# Designing a minibinder against a DtxR family repressor

A phenylalanine near the end of a helix is the landmark of this site, with methionines, leucines and a few polar side chains nearby. The target is a DtxR family iron-dependent repressor from Oscillospiraceae, and the binder is a 76-residue minibinder.

Target sequence: MELGESAENYLETILLLQREHGPVRPVEIANRLGFSRPSVCHAVGLLRQAGYLESQDGRLRLTPKGEAAAGEVFERHLLLCRMLRSFGVGEEAAGKDACKMEHIVSEETVRCLRAAFGEAPRRGPIVRQGGHNRRG

Starting binder: PPSESERKKIQEEIDVLVYILKLYKKFVAKGGKYPSGFSKEKYEALKKALKSLLKRKKGDDSDDEEDDAEVDRLLQ

Folding the sequences together gives this model.
Amino acid sequence: MELGESAENYLETILLLQREHGPVRPVEIANRLGFSRPSVCHAVGLLRQAGYLESQDGRLRLTPKGEAAAGEVFERHLLLCRMLRSFGVGEEAAGKDACKMEHIVSEETVRCLRAAFGEAPRRGPIVRQGGHNRRG
Amino acid sequence: PPSESERKKIQEEIDVLVYILKLYKKFVAKGGKYPSGFSKEKYEALKKALKSLLKRKKGDDSDDEEDDAEVDRLLQ
């Protein structure tokens, strides 16, 4: 399945916020991404319609479909960081560059990079040390 | 032929692949050891992917020798 960059950004951001404190408010998404609240409300609506998010009492949670999609984007981030670090790029710069690249690379490119720099993907619940700060 | 939106996405991936391939060349030029599992064969595979993106950007009228030359120029 292929998502656009905007949808992937939303899902990854919600995953990280959800890990920080559980169900997520739309305003937290807007603050983290620097987007307007109307834009966030619209995007969240589309993601709910597509089955990636569910809502209760004004708070959002990723569905299993949403967690899988967000997890794949995050794993691409870690892969790209590992590659950049192996070429001598500094930790901060590698993280910044990986954030830009993770939405651009096609599945074919990811497969090539995973064969060279990756570890076997995990299939269980997404459990991370320190969220965003764990970049590689 | 690709749409304007599709050409923009293709160009973004071209830019990413050029960046990656230039980093690899710089690493090797400094006498760096290959990362585990990354080899000349995988470098060449990524170059082929770059060439394929150039062909998709141009559409049906692409010329294989011109695309090879463009890849070489991009990776200078």

All structures and binding changes here are computed, and none is confirmed by measurement. Below, residues numbered 83 and higher belong to the target, and lower numbers to the binder. The starting design is the initial running best.

## The binder's first helix

For the binder carrying Glu13Phe, the predicted association with the target is strongly disfavored relative to the running best. Glu13 hydrogen-bonds to target Ser106, including its backbone, and to Thr109. A phenyl ring cannot make those bonds, which may be why the variant has no reliable pose.

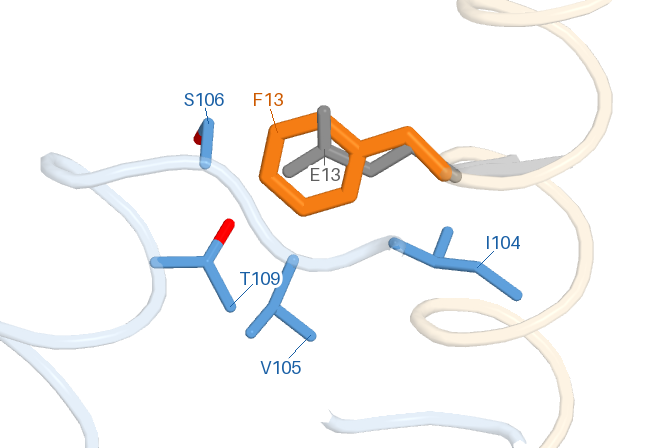
Glu13Phe overlaid on the earlier pose near Ser106 and Thr109, with the old side chain gray, the new one orange and target residues blue. Here and below, any dashes link polar atoms that lie close in one sampled model; the description keeps to bonds found in a majority of the models.

Tyr19Trp with Tyr24Leu likely disfavors complex formation by a wide margin. Tyr19 lies against target Leu84 and Met101 and hydrogen-bonds to Asp97, while Tyr24 touches Phe87. The pair removes a bonding hydroxyl at one position and a ring at the other, but the uncertain model cannot separate their effects.

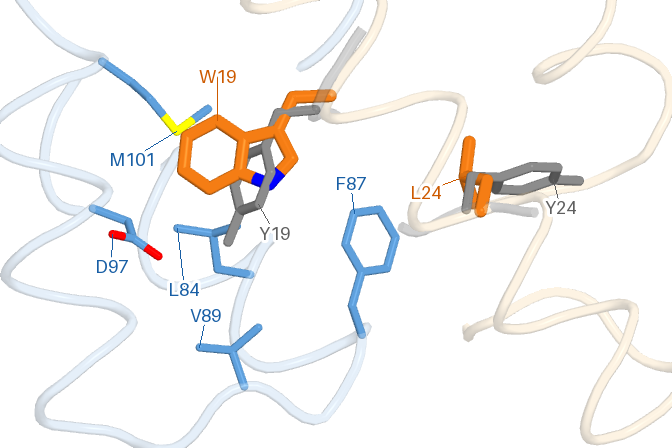
Tyr19Trp and Tyr24Leu near target Leu84, Phe87, Asp97 and Met101.

With Val16Met and Phe38Pro, binding is expected to fall sharply relative to the running best. Val16 sits against target Met101 and Ile104, and Phe38, in the binder's loop, covers Ala116 and Phe117. No convincing complex emerges. Methionine might crowd the helix contact, or proline might distort the loop.

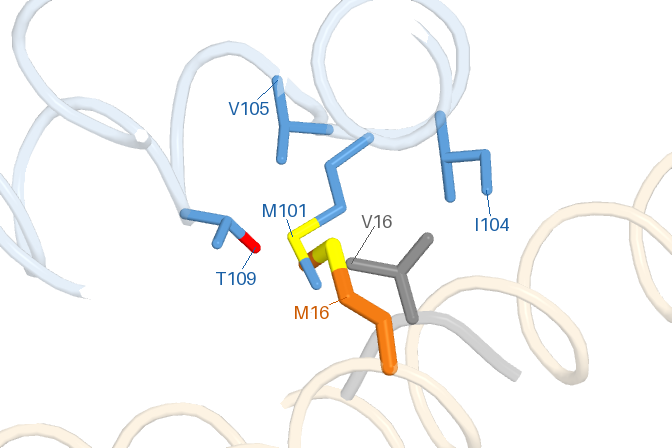
Val16Met near target Met101 and Ile104.

In simulations of the complex, the Ile20Met variant binds far less favorably than the running best. Ile20 rests on target Met83, and its replacement cannot be placed with confidence. Both side chains are hydrophobic, so the compact, branched shape may be what matters.

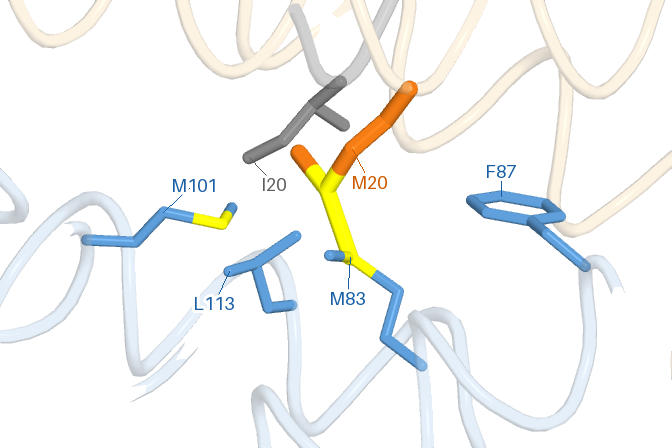
Ile20Met near target Met83, Phe87 and Met101.

## The second helix and the Phe87 patch

For the binder carrying Ala49Val, the predicted association is favored over the running best. Ala49, on the second helix, has no lasting target contact. Valine reaches Glu108, and binder Glu13 also picks up Val105. The added methyl groups plausibly fill a gap at the interface edge. This variant becomes the running best.

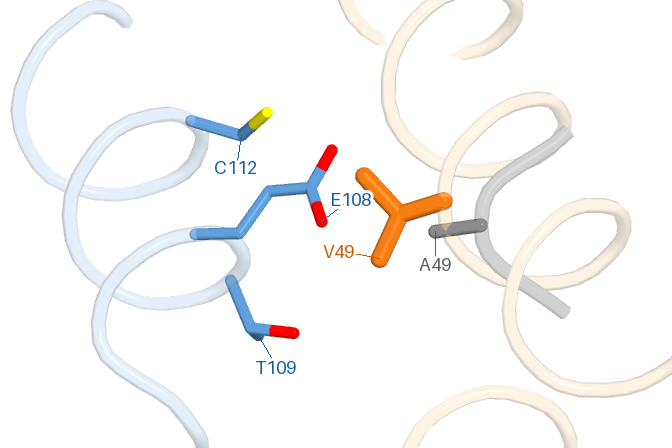
Ala49Val near target Glu108, Thr109 and Cys112.

Leu23Met with Ala45Met likely disfavors complex formation. Leu23, on the first helix, touches target Phe87 and Val89, whereas methionine keeps only Phe87. Position 45, on the second, merely grazes Cys112 before and after, and binder Ile20 loses contact with Met101. Thinner hydrophobic packing could explain the result.

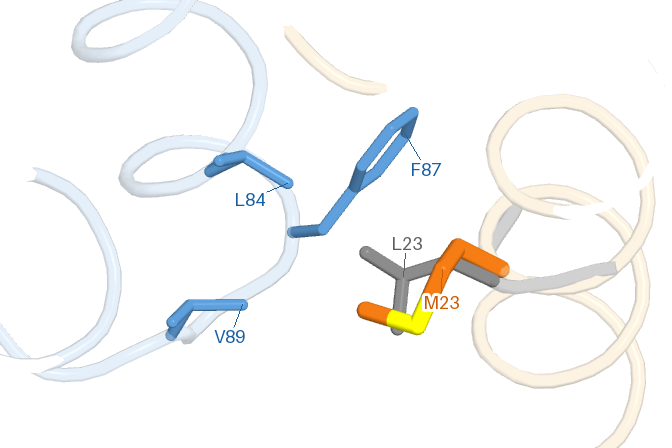
Leu23Met near target Leu84, Phe87 and Val89.

With Ala45Met alone, binding is expected to decrease relative to the running best. Methionine now reaches target Ala115 and Ala116, and binder Phe38 gains Phe87, but Val49 shifts from Glu108 to Thr109 and Cys112. The bulk may displace the second helix. It also means the previous result cannot be pinned on Leu23Met.

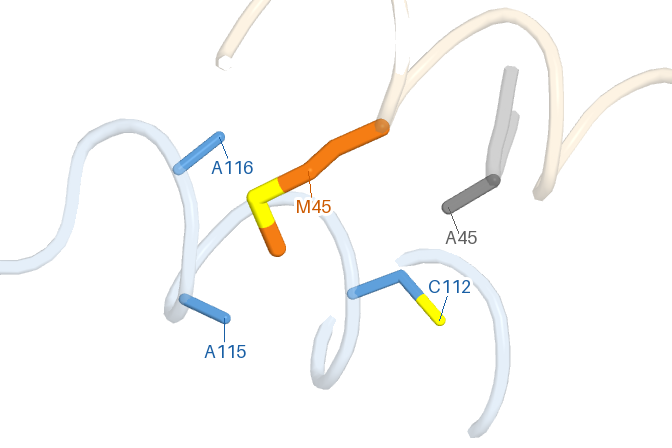
Ala45Met near target Cys112, Ala115 and Ala116.

The modelled Glu12Met and Leu23Lys variant binds less favorably than the running best. Position 12, on the first helix, keeps target Ile104. Lys23 only brushes Phe87 and Val89, and binder Pro35 loses Phe87. A charge in this greasy patch is the likelier culprit, though the trial does not isolate it.

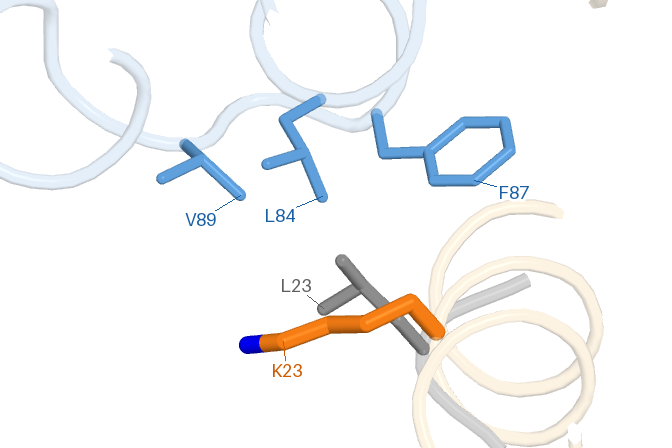
Leu23Lys near target Leu84, Phe87 and Val89.

For the binder carrying Tyr24Phe, the predicted association is disfavored relative to the running best. The ring still meets target Phe87, but the surroundings shift. Binder Phe38 gains Phe87 and Val49 gains Cys112, while Ile20 loses Met101, Leu23 loses Val89 and Pro35 loses Phe87. The hydroxyl has no evident target partner, so the contacts do not fully explain its value.

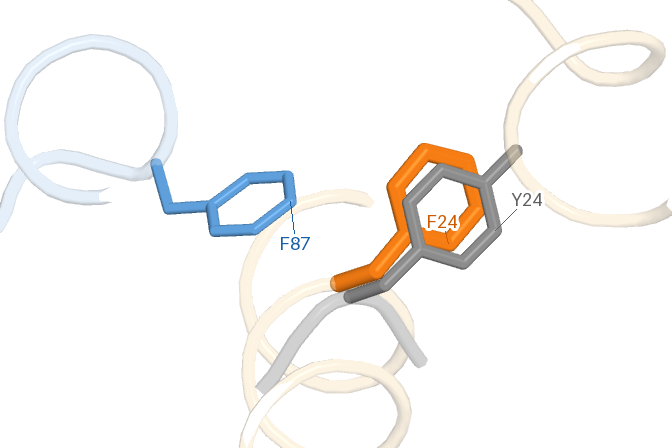
Tyr24Phe beside target Phe87.

## The loop and the helices on either side

Phe38Trp with Ala45Ile likely disfavors complex formation. Tryptophan keeps target Ala116 and Phe117 and adds Phe87, and isoleucine settles against Cys112. However, binder Ile20 loses Met101, so the extra bulk at the edge may come at the expense of central packing.

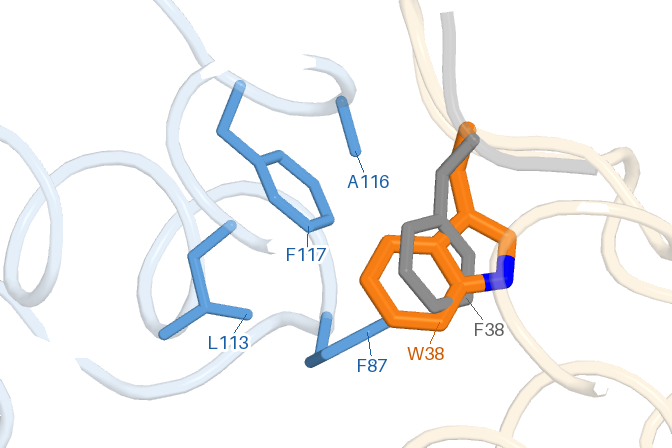
Phe38Trp near target Phe87, Ala116 and Phe117.

With Glu12Trp and Phe38Thr, binding is expected to drop below that of the running best. Trp12 retains target Ile104, but Thr38 gives up Ala116 and Phe117. Binder Tyr34 moves onto Phe117 as Pro35 leaves Phe87. Threonine seems too short for this patch, though Trp12 may contribute.

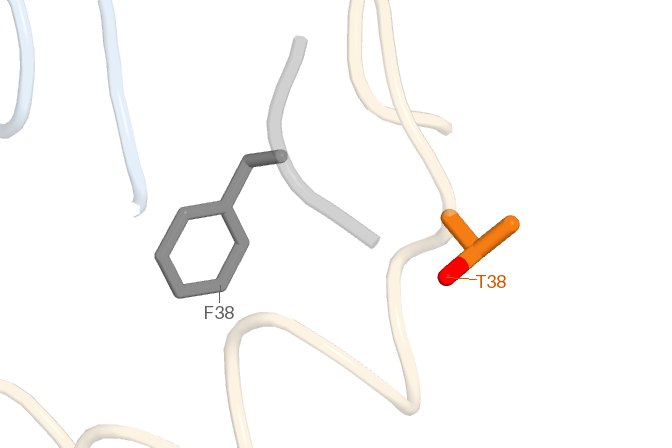
Phe38Thr, with the old binder overlaid on the new pose and no target residue close enough to show.

In simulations, the Glu13Ser and Ala45Val variant binds far less favorably than the running best. Its pose is unreliable. Serine is probably too short to reproduce glutamate's bonds to target Ser106 and Thr109, and valine adds bulk where alanine just grazes Cys112. Either could hurt.

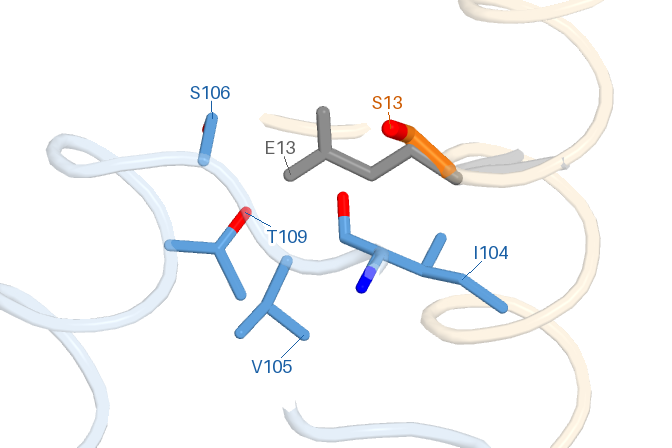
Glu13Ser overlaid on the earlier pose near target Ser106 and Thr109.

For the binder carrying Phe38Met and Lys42Gln, the predicted association is favored over the running best. Met38 keeps target Ala116 and Phe117 and adds Phe87. On the second helix, Gln42 retains lysine's contact with Ala116 and adds a hydrogen bond to the Ala115 backbone. Binder Ser36 replaces Pro35 against Phe87.

Tryptophan at 38 reaches the same residues, so the gain may reflect methionine's flexibility, the new bond, or both. The pair joins Ala49Val in the running best.

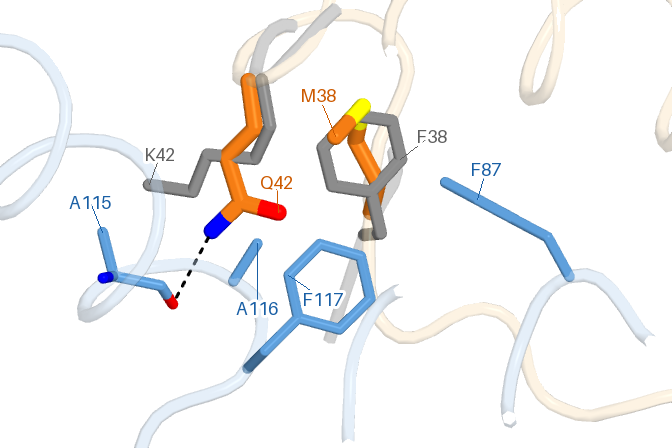
Phe38Met and Lys42Gln near target Phe87, Ala115, Ala116 and Phe117.

## Around the rim and along the first helix

Glu12Lys likely leaves complex formation about the same, and the running best stays. Both side chains lie against target Ile104. Tolerance of a charge reversal suggests that this contact uses the carbon stem rather than the tip.

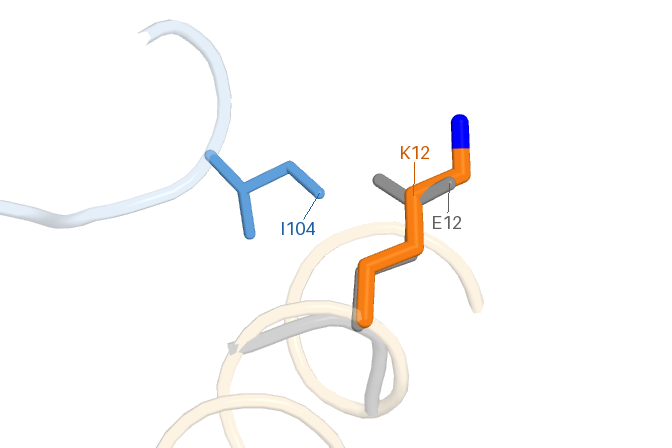
Glu12Lys beside target Ile104.

With Ser39Tyr, binding is expected to stay roughly level with the running best. This loop serine has no stable target contact, whereas tyrosine hydrogen-bonds to Ser86 and meets Phe87 and Phe117. In exchange, binder Ser36 loses Phe87, Met38 loses Phe117 and Gln42 loses its bond to Ala115. Gains and losses appear to cancel, and the mutation is not kept.

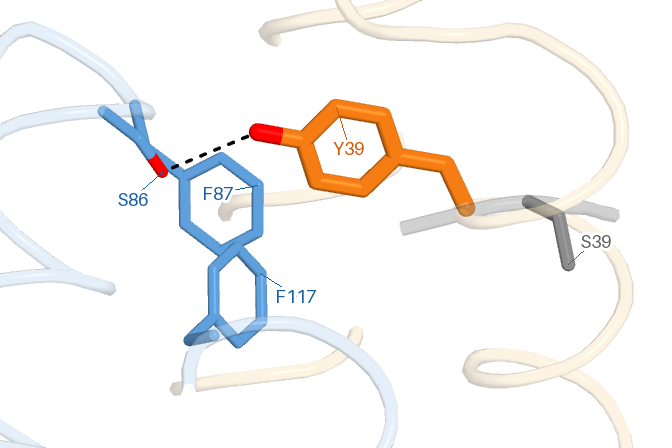
Ser39Tyr near target Ser86, Phe87 and Phe117.

The modelled Glu13Ala and Tyr19Gln variant binds far less favorably than the running best. Alanine cannot bond to target Ser106 and Thr109 as glutamate does, and glutamine lacks the ring that covers Leu84 and Met101. No dependable pose remains to show which loss matters more.

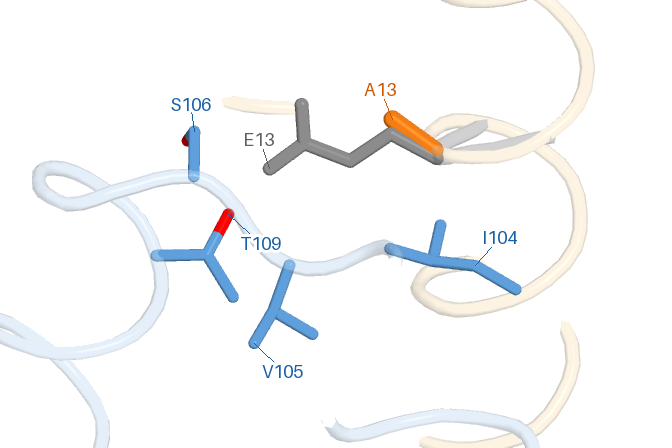
Glu13Ala overlaid on the earlier pose near target Ser106 and Thr109.

For the binder carrying Leu54Ile, the predicted association is about on par with the running best, which stays. Neither residue at this second-helix position makes lasting contact with the target, so a conservative swap presumably changes little.

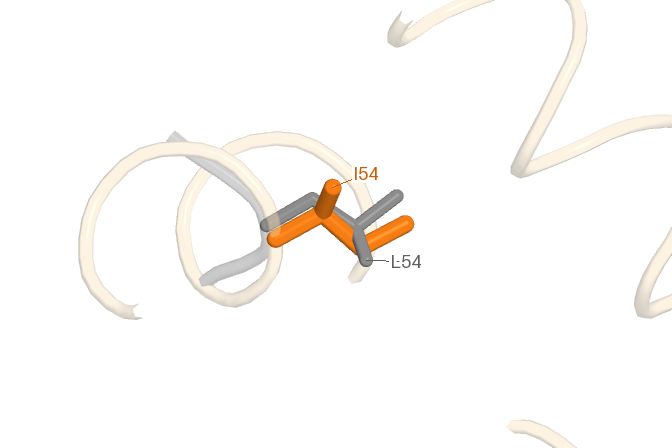
Leu54Ile, with no target residue close enough to show.

Tyr34Ser likely leaves complex formation largely unaffected and is not kept. The loop tyrosine has no persistent target contact, and serine only skims Ser86. Binder Ser36 loses Phe87, apparently at little cost.

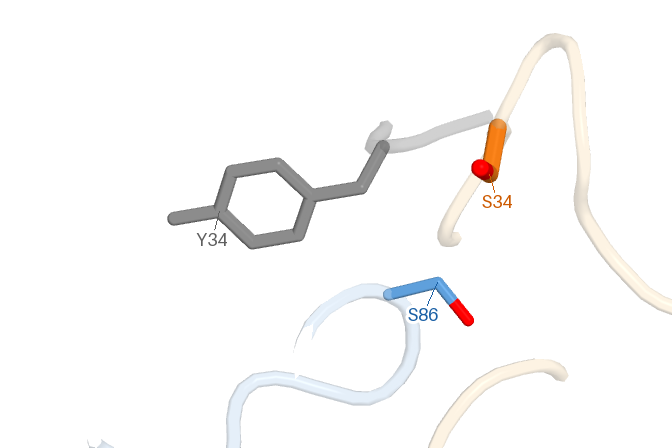
Tyr34Ser near target Ser86.

With Glu12Ser, binding is expected to stay about level, so the running best is unchanged. Even this short side chain touches target Ile104, suggesting that the position needs neither charge nor length.

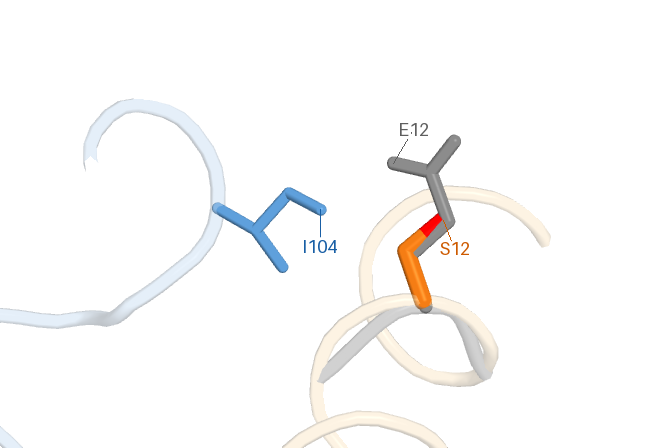
Glu12Ser beside target Ile104.

## The whole interface

The overall best design carries Phe38Met, Lys42Gln and Ala49Val. It has a confidently modelled interface and is predicted to bind far better than the start.

Final binder: PPSESERKKIQEEIDVLVYILKLYKKFVAKGGKYPSGMSKEQYEALKKVLKSLLKRKKGDDSDDEEDDAEVDRLLQ

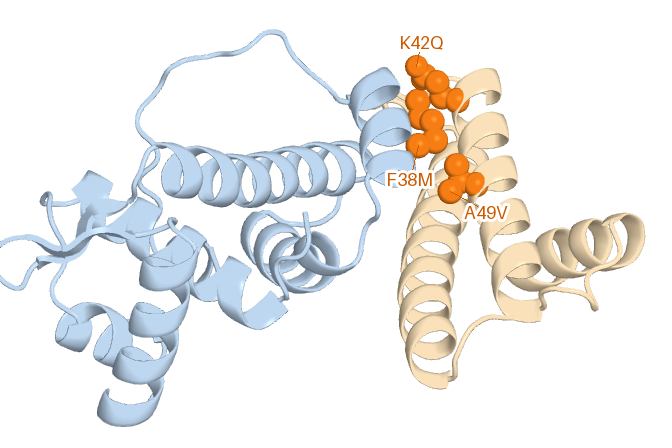
The final complex, with the target pale blue, the binder pale orange and side chains that differ from the start as orange spheres.

The predictions favor keeping the first helix's core intact. That means glutamate at 13 for target Ser106 and Thr109, branched isoleucine at 20 for Met83 and Met101, and tyrosine at 24 beside Phe87. They also support Val16 against Met101 and Ile104, Tyr19 bonding to Asp97, and Leu23 over Phe87 and Val89, although those positions are only tested in pairs.

On the loop and second helix, they favor flexible, hydrophobic Met38 across target Phe87, Ala116 and Phe117, paired with Gln42 bonding to the Ala115 backbone. A small alanine suits 45, and valine at 49 reaches Glu108. Binder positions 12, 34, 39 and 54 tolerate some change without predicted gain.

The things to avoid are losing the Glu13 hydrogen bonds, enlarging 45, and probably putting a charge at 23 or a short polar residue at 38. New contacts do not guarantee better predicted binding, especially when they displace existing ones.